Mutating a minibinder against a MarR family regulator

The target was a MarR family winged helix-turn-helix transcriptional regulator from Pseudomonadota: MPDVNVTDKRISSPDPLVELADVTLRVARKLRGYPLQDPQIVPLSQLECLVLLHVERYPGVTPGDLGEELRLRSSNASTALRGLVEKGQLERRADESDGRIARLFLTPQAQHSIKTVRDTWRGLLAQAGLSGSDVLITLRTLTALDTSLAEP

The starting design was a 64-residue minibinder: SKKAEQIRREIRLYKALSKALINNFKRRYPNSGDATDENYRELKSYLKELRKLFLAEIAKILKQ

Backbone model:
């Protein structure tokens, strides 16, 4: 089993934890990339798509909290947010208690973009022919990893 | 106990995933009548399989 020739890059090493990390990253890249090719979506960078999905999950998030949660440098966060507002995907609203605080919300156009992204994901994953049982086992495993890797 | 903590973790995961599946379904079919009977059967089937998965995990913990 561990007698694979490690100098031959055509042969994968038998380290299931490293292989899990590698495969997960490759799948994530594809899931981020394929929806961005849909001509019905306003052209978005991968970072812009990541930001939109975060705001969809946390409506009203501040730019500072968004940048911290996504582990973005402030310049990258500012650039992505500016681009999304310019493209009609996000709007800033003043906080009800403190008008100096900006809170971020999806526009209706962005909700359409996110629906299209989700439909693309559903189609891509359905084509893989996975059983429902395999999908749920995978979902449980990745959710447990996501929880374990988050701060306590 | 260690078994009790493991079981509580499984129950939390089960509740989170069950809620996520239901919320995703509501986003797909936000209005009354948007979902067909077959769509509801599909959701129910996934929720049933999810329950089976977590009951099997809990059974493994109890047998340790």
């Amino acid at each position: 089993m561990p007698d694979v020739n490690v100098t031959d890059k055509r042969i994968s090493s038998p380290d299931p934890l490293v292989e899990l990390a590698d495969v997960t990253l490759r799948v994530a890249r594809k899931l981020r990339g394929y929806p961005l090719q849909d001509p019905q979506i306003v052209p978005l960078s991968q970072l812009e798509c990541l930001v939109l999905l975060h705001v969809e999950r946390y409506p009203g998030v501040t730019p500072g909290d968004l940048g911290e949660e996504l582990r973005l440098r402030s310049s990258n966060a500012s650039t992505a947010l500016r681009g999304l507002v310019e493209k009609g995907q996000l709007e800033r609203r003043a906080d009800e208690s403190d008008g100096r605080i900006a809170r971020l919300f999806l526009t209706p156009q962005a909700q359409h973009s996110i629906k299209t992204v989700r439909d693309t994901w559903r189609g891509l994953l359905a084509q893989a022919g996975l059983s429902g049982s395999d999908v749920l086992i995978t979902l449980r495993t990745l959710t447990a990893l996501d929880t374990s890797l988050a701060e306590p | 106990s260690k078994k009790a903590e493991q079981i509580r973790r499984e129950i939390r995961l089960y509740k989170a995933l069950s809620k996520a599946l239901i919320n995703n379904f509501k986003r797909r079919y936000p209005n009354s009548g948007d979902a067909t009977d077959e769509n509801y059967r599909e959701l129910k089937s996934y929720l049933k399989e999810l329950r089976k998965l977590f009951l099997a995990e809990i059974a493994k913990i109890l047998k340790q």

All structures and binding outcomes here were computed, and none was checked by experiment.

The site lay on the target's helices. At one end, Leu136, Ile137, Leu139, Thr143 and Ala144 formed a largely nonpolar surface around Arg140, and both binder helices rested against it. At the other, the end of binder helix 1 met a charged region that included the target's Glu56, Arg118 and Arg122. Each mutant was made from the working design, meaning the best so far, which at first was the starting sequence.

1. Glu10Tyr/Arg27Tyr/Glu57Pro replaced three salt-bridging residues: binder Glu10 and Glu57 had paired with target Arg140, and binder Arg27 with target Glu56. The mutant was predicted to grip the target less firmly than the working design. The binder shifted, with Tyr10 lying against Arg140 and Thr143 and hydrogen bonding to the Arg140 backbone. Tyr27 found no lasting partner, Pro57 only grazed Arg140, and binder Leu17 lost its packing. New links from binder Arg9 to target Asp146 and binder Glu49 to target Ser133 apparently did not compensate, and proline may also have strained helix 2.

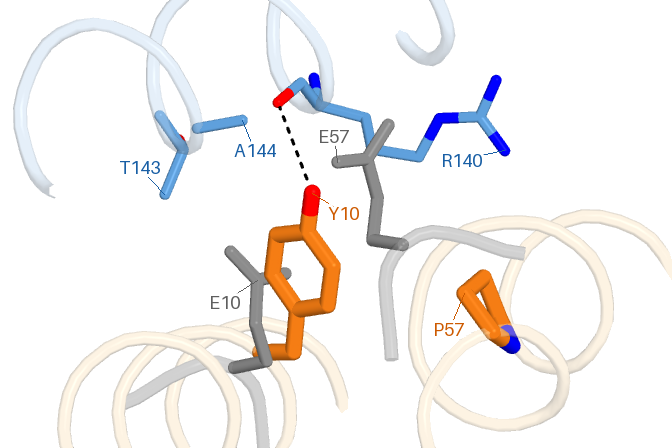
Glu10Tyr and Glu57Pro near target Arg140, Thr143 and Ala144, with the old binder laid onto the new pose, old side chains gray, new ones orange and target residues blue. These views use one predicted model apiece and draw its polar contacts as dashes; the text counts only contacts that most of the models share.

2. Tyr46Glu/Leu53Asn/Glu57Asp changed binder helix 2, where Tyr46 had touched target Leu136, Leu53 had covered Leu136, Ile137 and Arg140, and Glu57 had paired with Arg140. In the prediction it fell far behind the working design. No reliable placement emerged, so there were no new contacts to read. Polar side chains probably made poor partners for the target's leucine and isoleucine, although the shorter reach of aspartate could also have mattered.

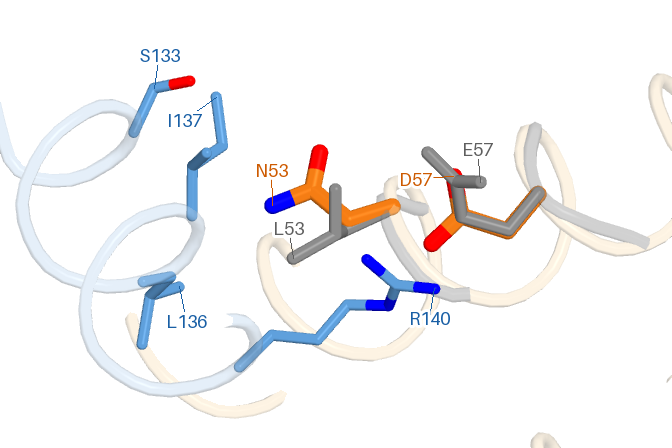
Leu53Asn and Glu57Asp, superposed on the earlier pose, with target Ser133, Leu136, Ile137 and Arg140.

3. Leu17Trp/Arg27Gln/Leu50Trp altered both helices. Binder Leu17 had sat against target Leu139, Arg140 and Thr143, Arg27 had paired with Glu56, and Leu50 had touched Leu136. Predicted binding after these mutations was much weaker, and the binder's position became uncertain. Two indole rings may have been too bulky for spaces that had held leucines, but their effect could not be separated from removal of the salt bridge.

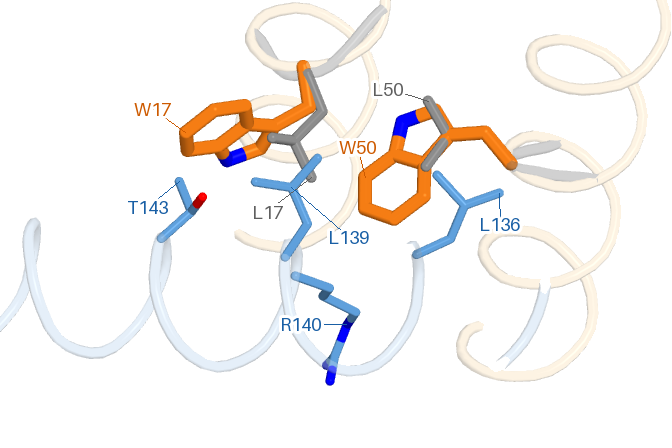
Leu17Trp and Leu50Trp, overlaid on the earlier pose, with target Leu136, Leu139, Arg140 and Thr143.

4. Arg28Lys/Ser32Arg/Tyr46Phe combined two conservative swaps with a loop mutation. Binder Arg28 had lain against target Arg122 despite their shared charge, Ser32 had made no regular contact, and Tyr46 had touched Leu136. According to the model, the set likely diminished binding a great deal. It gave no trustworthy complex to explain why, though extra positive charge near the target's arginines was one possibility.

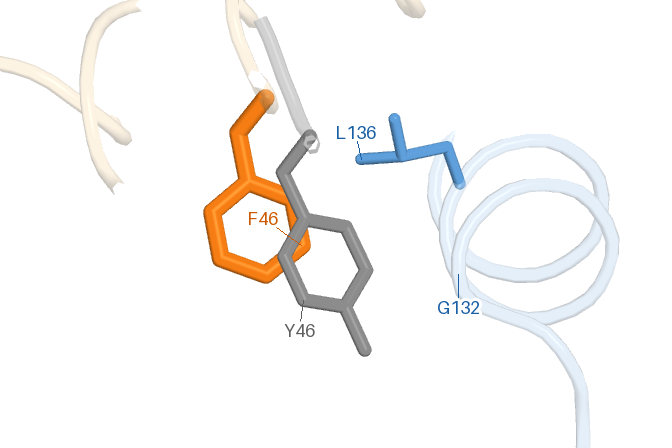
Tyr46Phe beside target Gly132 and Leu136.

5. Glu10Tyr/Arg28Tyr/Phe54Val replaced two binder neighbours of target Arg140, the salt-bridging Glu10 and the packing Phe54, along with Arg28 beside target Arg122. Together they greatly destabilized the modelled complex, and the binder could not be placed with confidence. Stripping both a countercharge and a ring from Arg140 was a plausible cause, but no single mutation could be blamed.

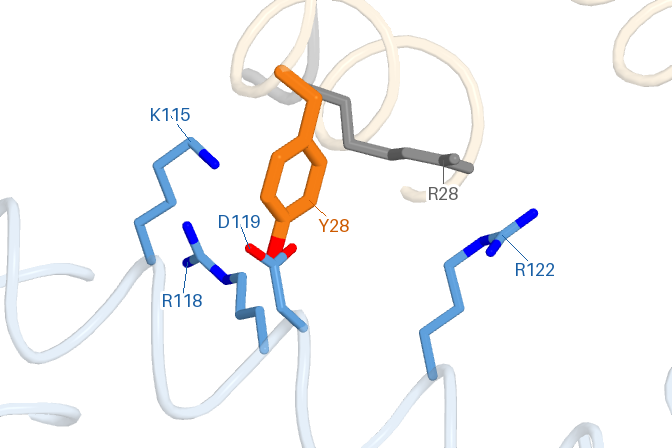
Arg28Tyr, laid onto the earlier pose, among target Lys115, Arg118, Asp119 and Arg122.

6. Ala4Lys/Arg28Lys/Ala56Arg changed two binder alanines that had no steady hold on the target, plus the arginine facing target Arg122. This yielded a binder expected to hold on less firmly than the working design. Its docking was again unresolved, so contacts offered no explanation. As in the fourth mutant, the added positive charge might have suited an arginine-rich site poorly.

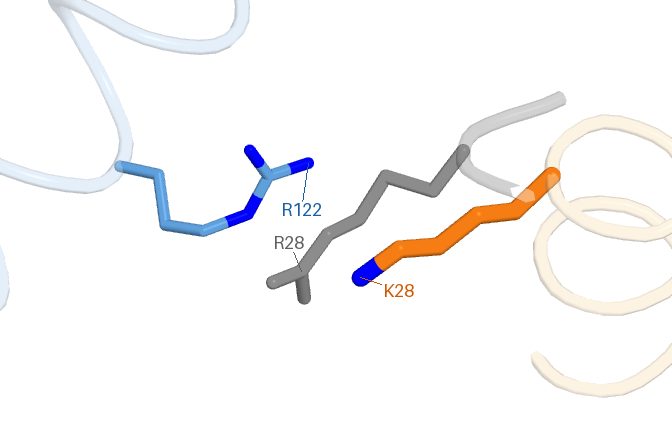
Arg28Lys next to target Arg122.

7. Leu17Val/Arg28Tyr/Leu53Ile put branched, still nonpolar residues in place of binder Leu17, on target Leu139, Arg140 and Thr143, and Leu53, on Leu136, Ile137 and Arg140. It also removed the positive charge beside target Arg122. The mutant outperformed the working design in the calculation and took its place. Val17 kept Leu139 and Thr143, Ile53 kept Leu136 and Ile137, and Tyr28 lay against Arg118 and Arg122 while hydrogen bonding to target Asp119. Binder Leu13 picked up Arg140 and binder Leu21 reached Leu139, whereas Leu50 and Phe54 lost their contacts. Trading repulsion for a hydrogen bond probably helped, though the gain belonged to the three mutations together.

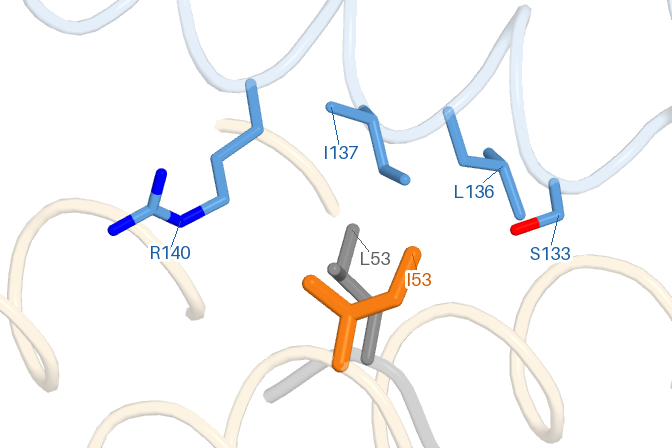
Leu53Ile with target Ser133, Leu136, Ile137 and Arg140.

8. Leu13Tyr enlarged a single residue on binder helix 1, which had nestled against target Arg140, Thr143 and Ala144. Computed binding was much weaker. The tyrosine kept Ala144 and reached target Thr147, but gave up Arg140 and Thr143. I inferred that the long, flat ring could not occupy the spot that leucine had filled.

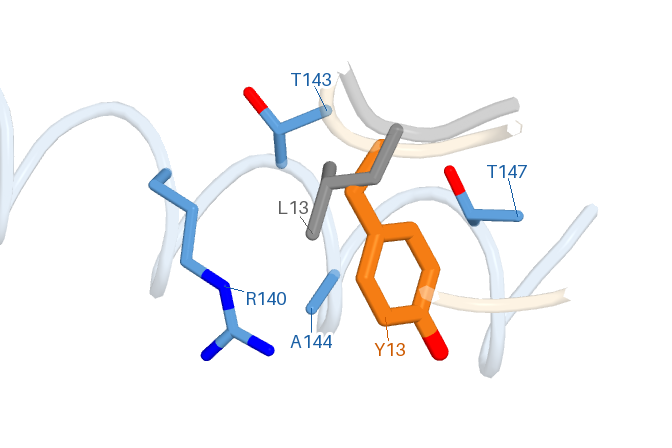
Leu13Tyr with target Arg140, Thr143, Ala144 and Thr147.

9. Leu13Ser/Ala16Tyr/Ile53Met changed the same leucine, together with binder Ala16, which had only brushed target Thr143, and Ile53, which had rested on Leu136 and Ile137. The model suggested that this sharply reduced binding, and it settled on no convincing arrangement. Serine was probably too small and polar to replace the leucine's packing, although either of the other mutations could have contributed.

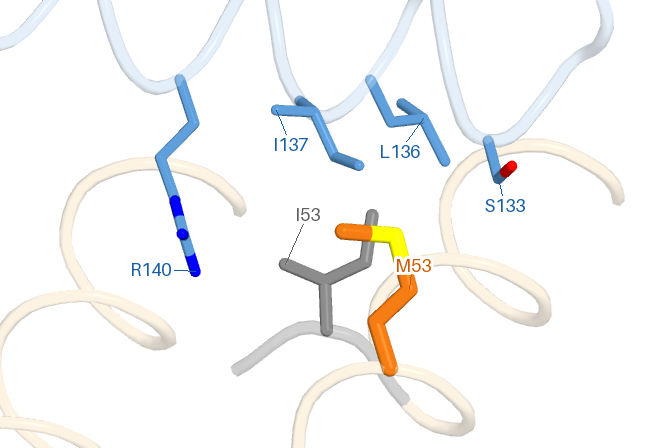
Ile53Met with target Ser133, Leu136, Ile137 and Arg140.

10. Glu10Trp exchanged the binder's salt-bridge partner for target Arg140 for a large neutral ring. The predicted consequence for complex formation was a heavy loss. There was no dependable pose in which to inspect the tryptophan. Because the mutation stood alone, it showed that position 10 mattered in the model, through lost charge, added bulk or both.

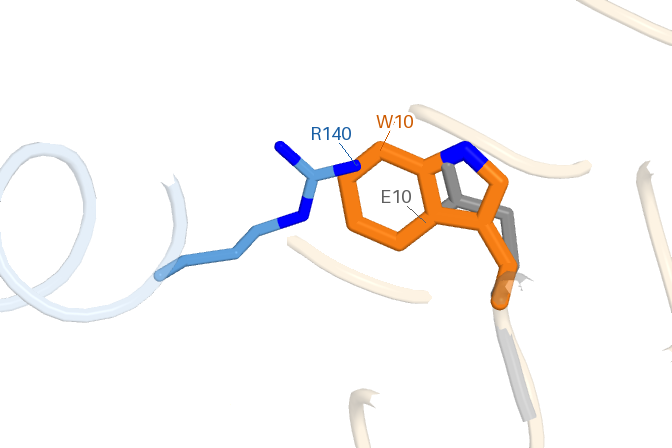
Glu10Trp, superposed on the earlier pose, beside target Arg140.

11. Tyr28Lys replaced the binder ring that had leaned on target Arg118 and Arg122 and hydrogen bonded to Asp119. It destabilized the modelled complex. Lysine retained none of those interactions and brought a positive charge close to Arg122, as the original arginine had. This supported the idea that tyrosine had supplied some of the seventh mutant's gain.

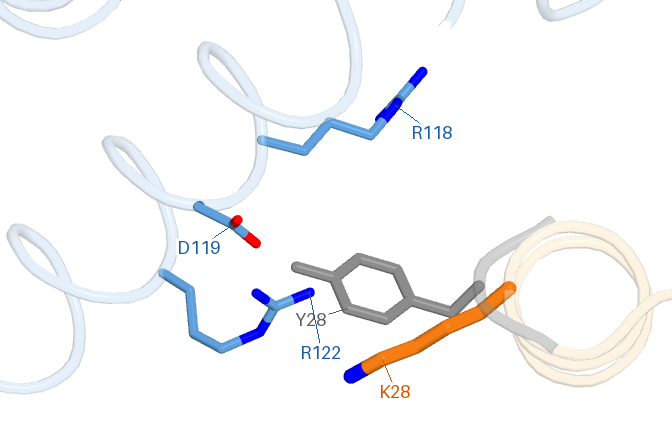
Tyr28Lys with target Arg118, Asp119 and Arg122.

12. Arg27His/Glu49Gly/Ile53Asn involved both ends of the site. Binder Arg27 had paired with target Glu56, Glu49 had hydrogen bonded to Ser133 and touched Leu136, and Ile53 had covered Leu136 and Ile137. The resulting binder was predicted to grip far less firmly, with no well-defined bound position. Glycine and asparagine likely deprived helix 2 of packing, and glycine may have loosened the helix itself. The histidine's share was unknown.

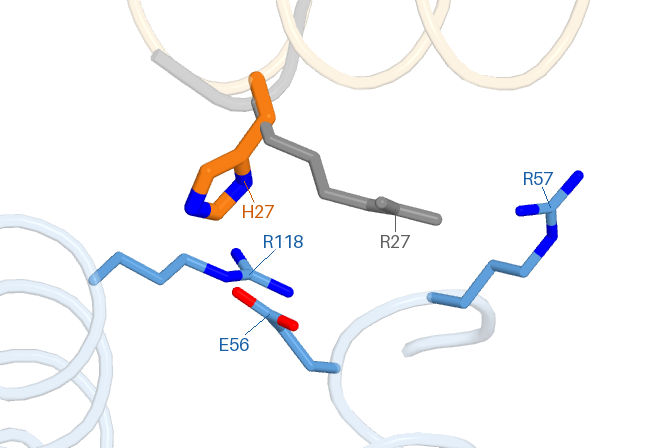
Arg27His with target Glu56, Arg57 and Arg118.

13. Arg27Phe removed a binder charge with mixed surroundings, bridged to target Glu56 but also close to target Arg57 and Arg118. The mutant surpassed the working design in predicted binding and was carried forward. Phe27 settled against target Ile114, Lys115 and Arg118, binder Asn24 gained a hydrogen bond to Arg118, and binder Leu50 and Phe54 regained their contacts. Lysine and arginine have long hydrocarbon stems that can support a ring. That packing, with relief from repulsion, seemed to outweigh the salt bridge. Tyrosine here had found no such seat in the first mutant, but it had come with other mutations and a shifted pose.

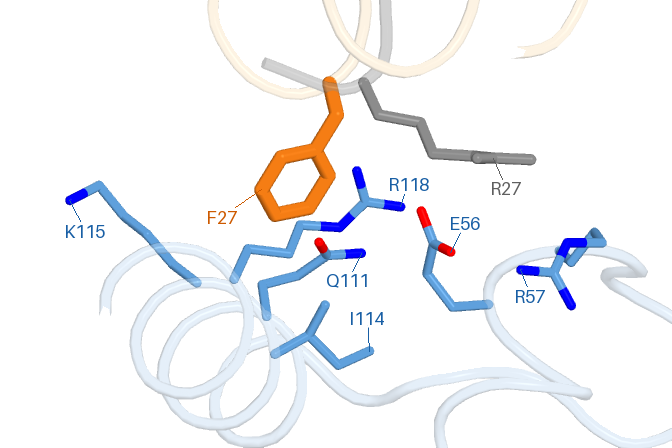
Arg27Phe with target Glu56, Arg57, Gln111, Ile114, Lys115 and Arg118.

14. Glu10Arg reversed the charge of the binder residue paired with target Arg140. Binding afterwards was computed to be much weaker. Arg10 now sat near a like charge, and packing was lost between binder Tyr28 and target Lys115, Leu50 and Leu136, and Glu57 and Arg140. Taken with the tryptophan mutant, this suggested that the negative charge was what made glutamate valuable here.

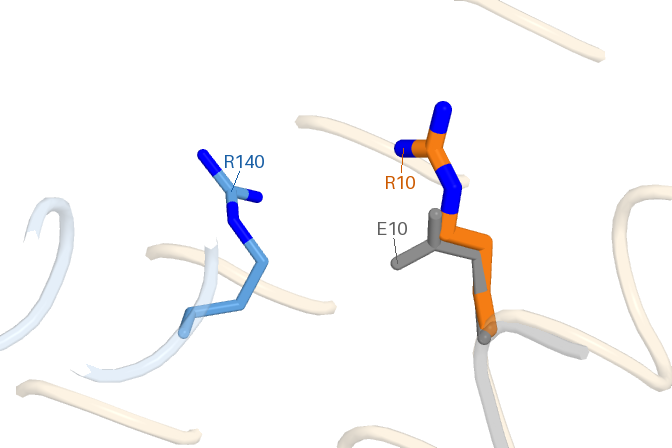
Glu10Arg beside target Arg140.

15. Lys15Leu/Asn23Arg/Lys48Glu changed three binder residues, none of which had been in consistent contact with the target. For complex formation the prediction was a gain, and the mutant became the working design. Arg23 formed a salt bridge with target Glu56 and lay against target Arg57, despite the positive charge there and on Arg118. Leu15 and Glu48 stayed out of the interface, while binder Tyr28, Leu50 and Phe54 lost packing against Lys115, Leu136 and Arg140, respectively. Recovering the Glu56 bridge while keeping Phe27 was the most visible explanation, but the binder's lower net positive charge might also have helped.

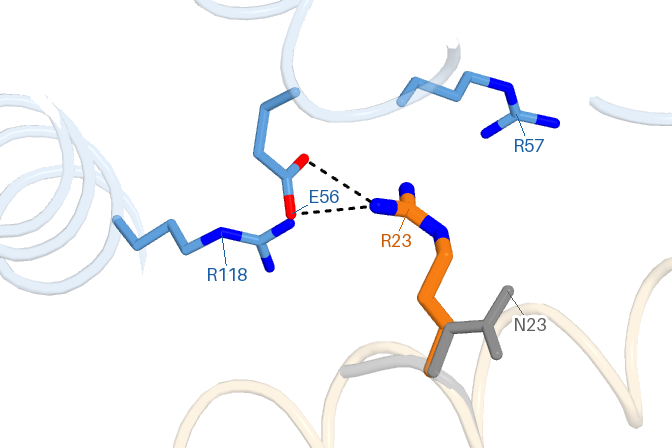
Asn23Arg with target Glu56, Arg57 and Arg118.

16. Glu10Leu/Leu21Tyr/Glu57Ser replaced both binder glutamates that had touched target Arg140, as well as Leu21, which had rested on Leu136 and Leu139. The set strongly destabilized the predicted complex and left the binding mode undetermined. Loss of the Glu10 salt bridge fitted the earlier results, and crowding by Tyr21 or lost packing at position 57 could have added to it.

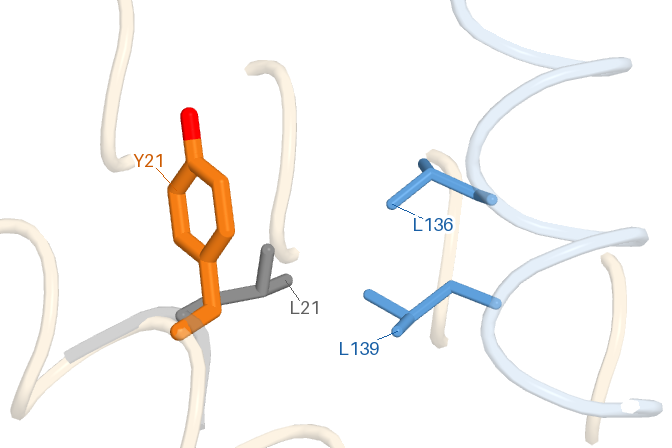
Leu21Tyr, overlaid on the earlier pose, with target Leu136 and Leu139.

The best design overall was the fifteenth mutant, which carried Lys15Leu/Leu17Val/Asn23Arg/Arg27Phe/Arg28Tyr/Lys48Glu/Leu53Ile. Its interface was modelled with confidence, and it was predicted to bind far better than the start.

Its sequence was: SKKAEQIRREIRLYLAVSKALIRNFKFYYPNSGDATDENYRELKSYLEELRKIFLAEIAKILKQ

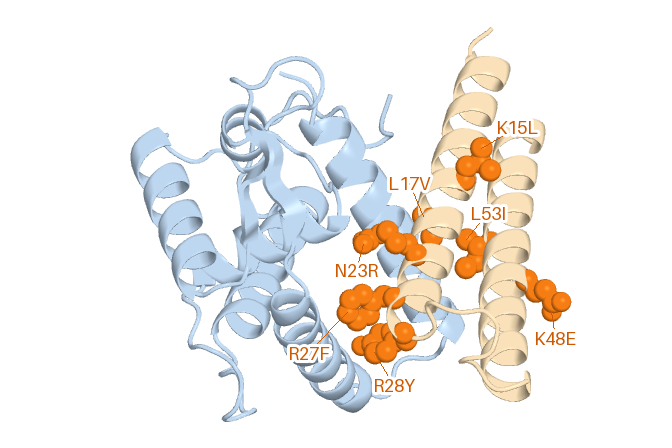
The whole final complex, with the target pale blue, the binder pale orange and the side chains that differ from the start as orange spheres.

Around target Arg140, the predictions favored a glutamate at binder position 10 and compact aliphatic side chains nearby: Leu13 against Arg140, Thr143 and Ala144, Val17 and Leu21 around Leu139, and Ile53 over Leu136 and Ile137. Binder Tyr46, Glu49 and Glu57 completed this surface, though none was tested alone. At the charged end they favored aromatic residues, with Phe27 on target Ile114, Lys115 and Arg118 and Tyr28 hydrogen bonded to Asp119. These were accompanied by binder Asn24, hydrogen bonded to Arg118, and an arginine at position 23 that reached Glu56.

The clearest things to avoid, each shown by a single mutation in the model, were arginine or tryptophan at binder position 10, tyrosine at 13 and lysine at 28, while arginine at 27 was less favorable than phenylalanine. Less certainly, since they came in combinations, the predictions also disfavored large rings at 17, 21 and 50, asparagine at 53, and proline or glycine within helix 2.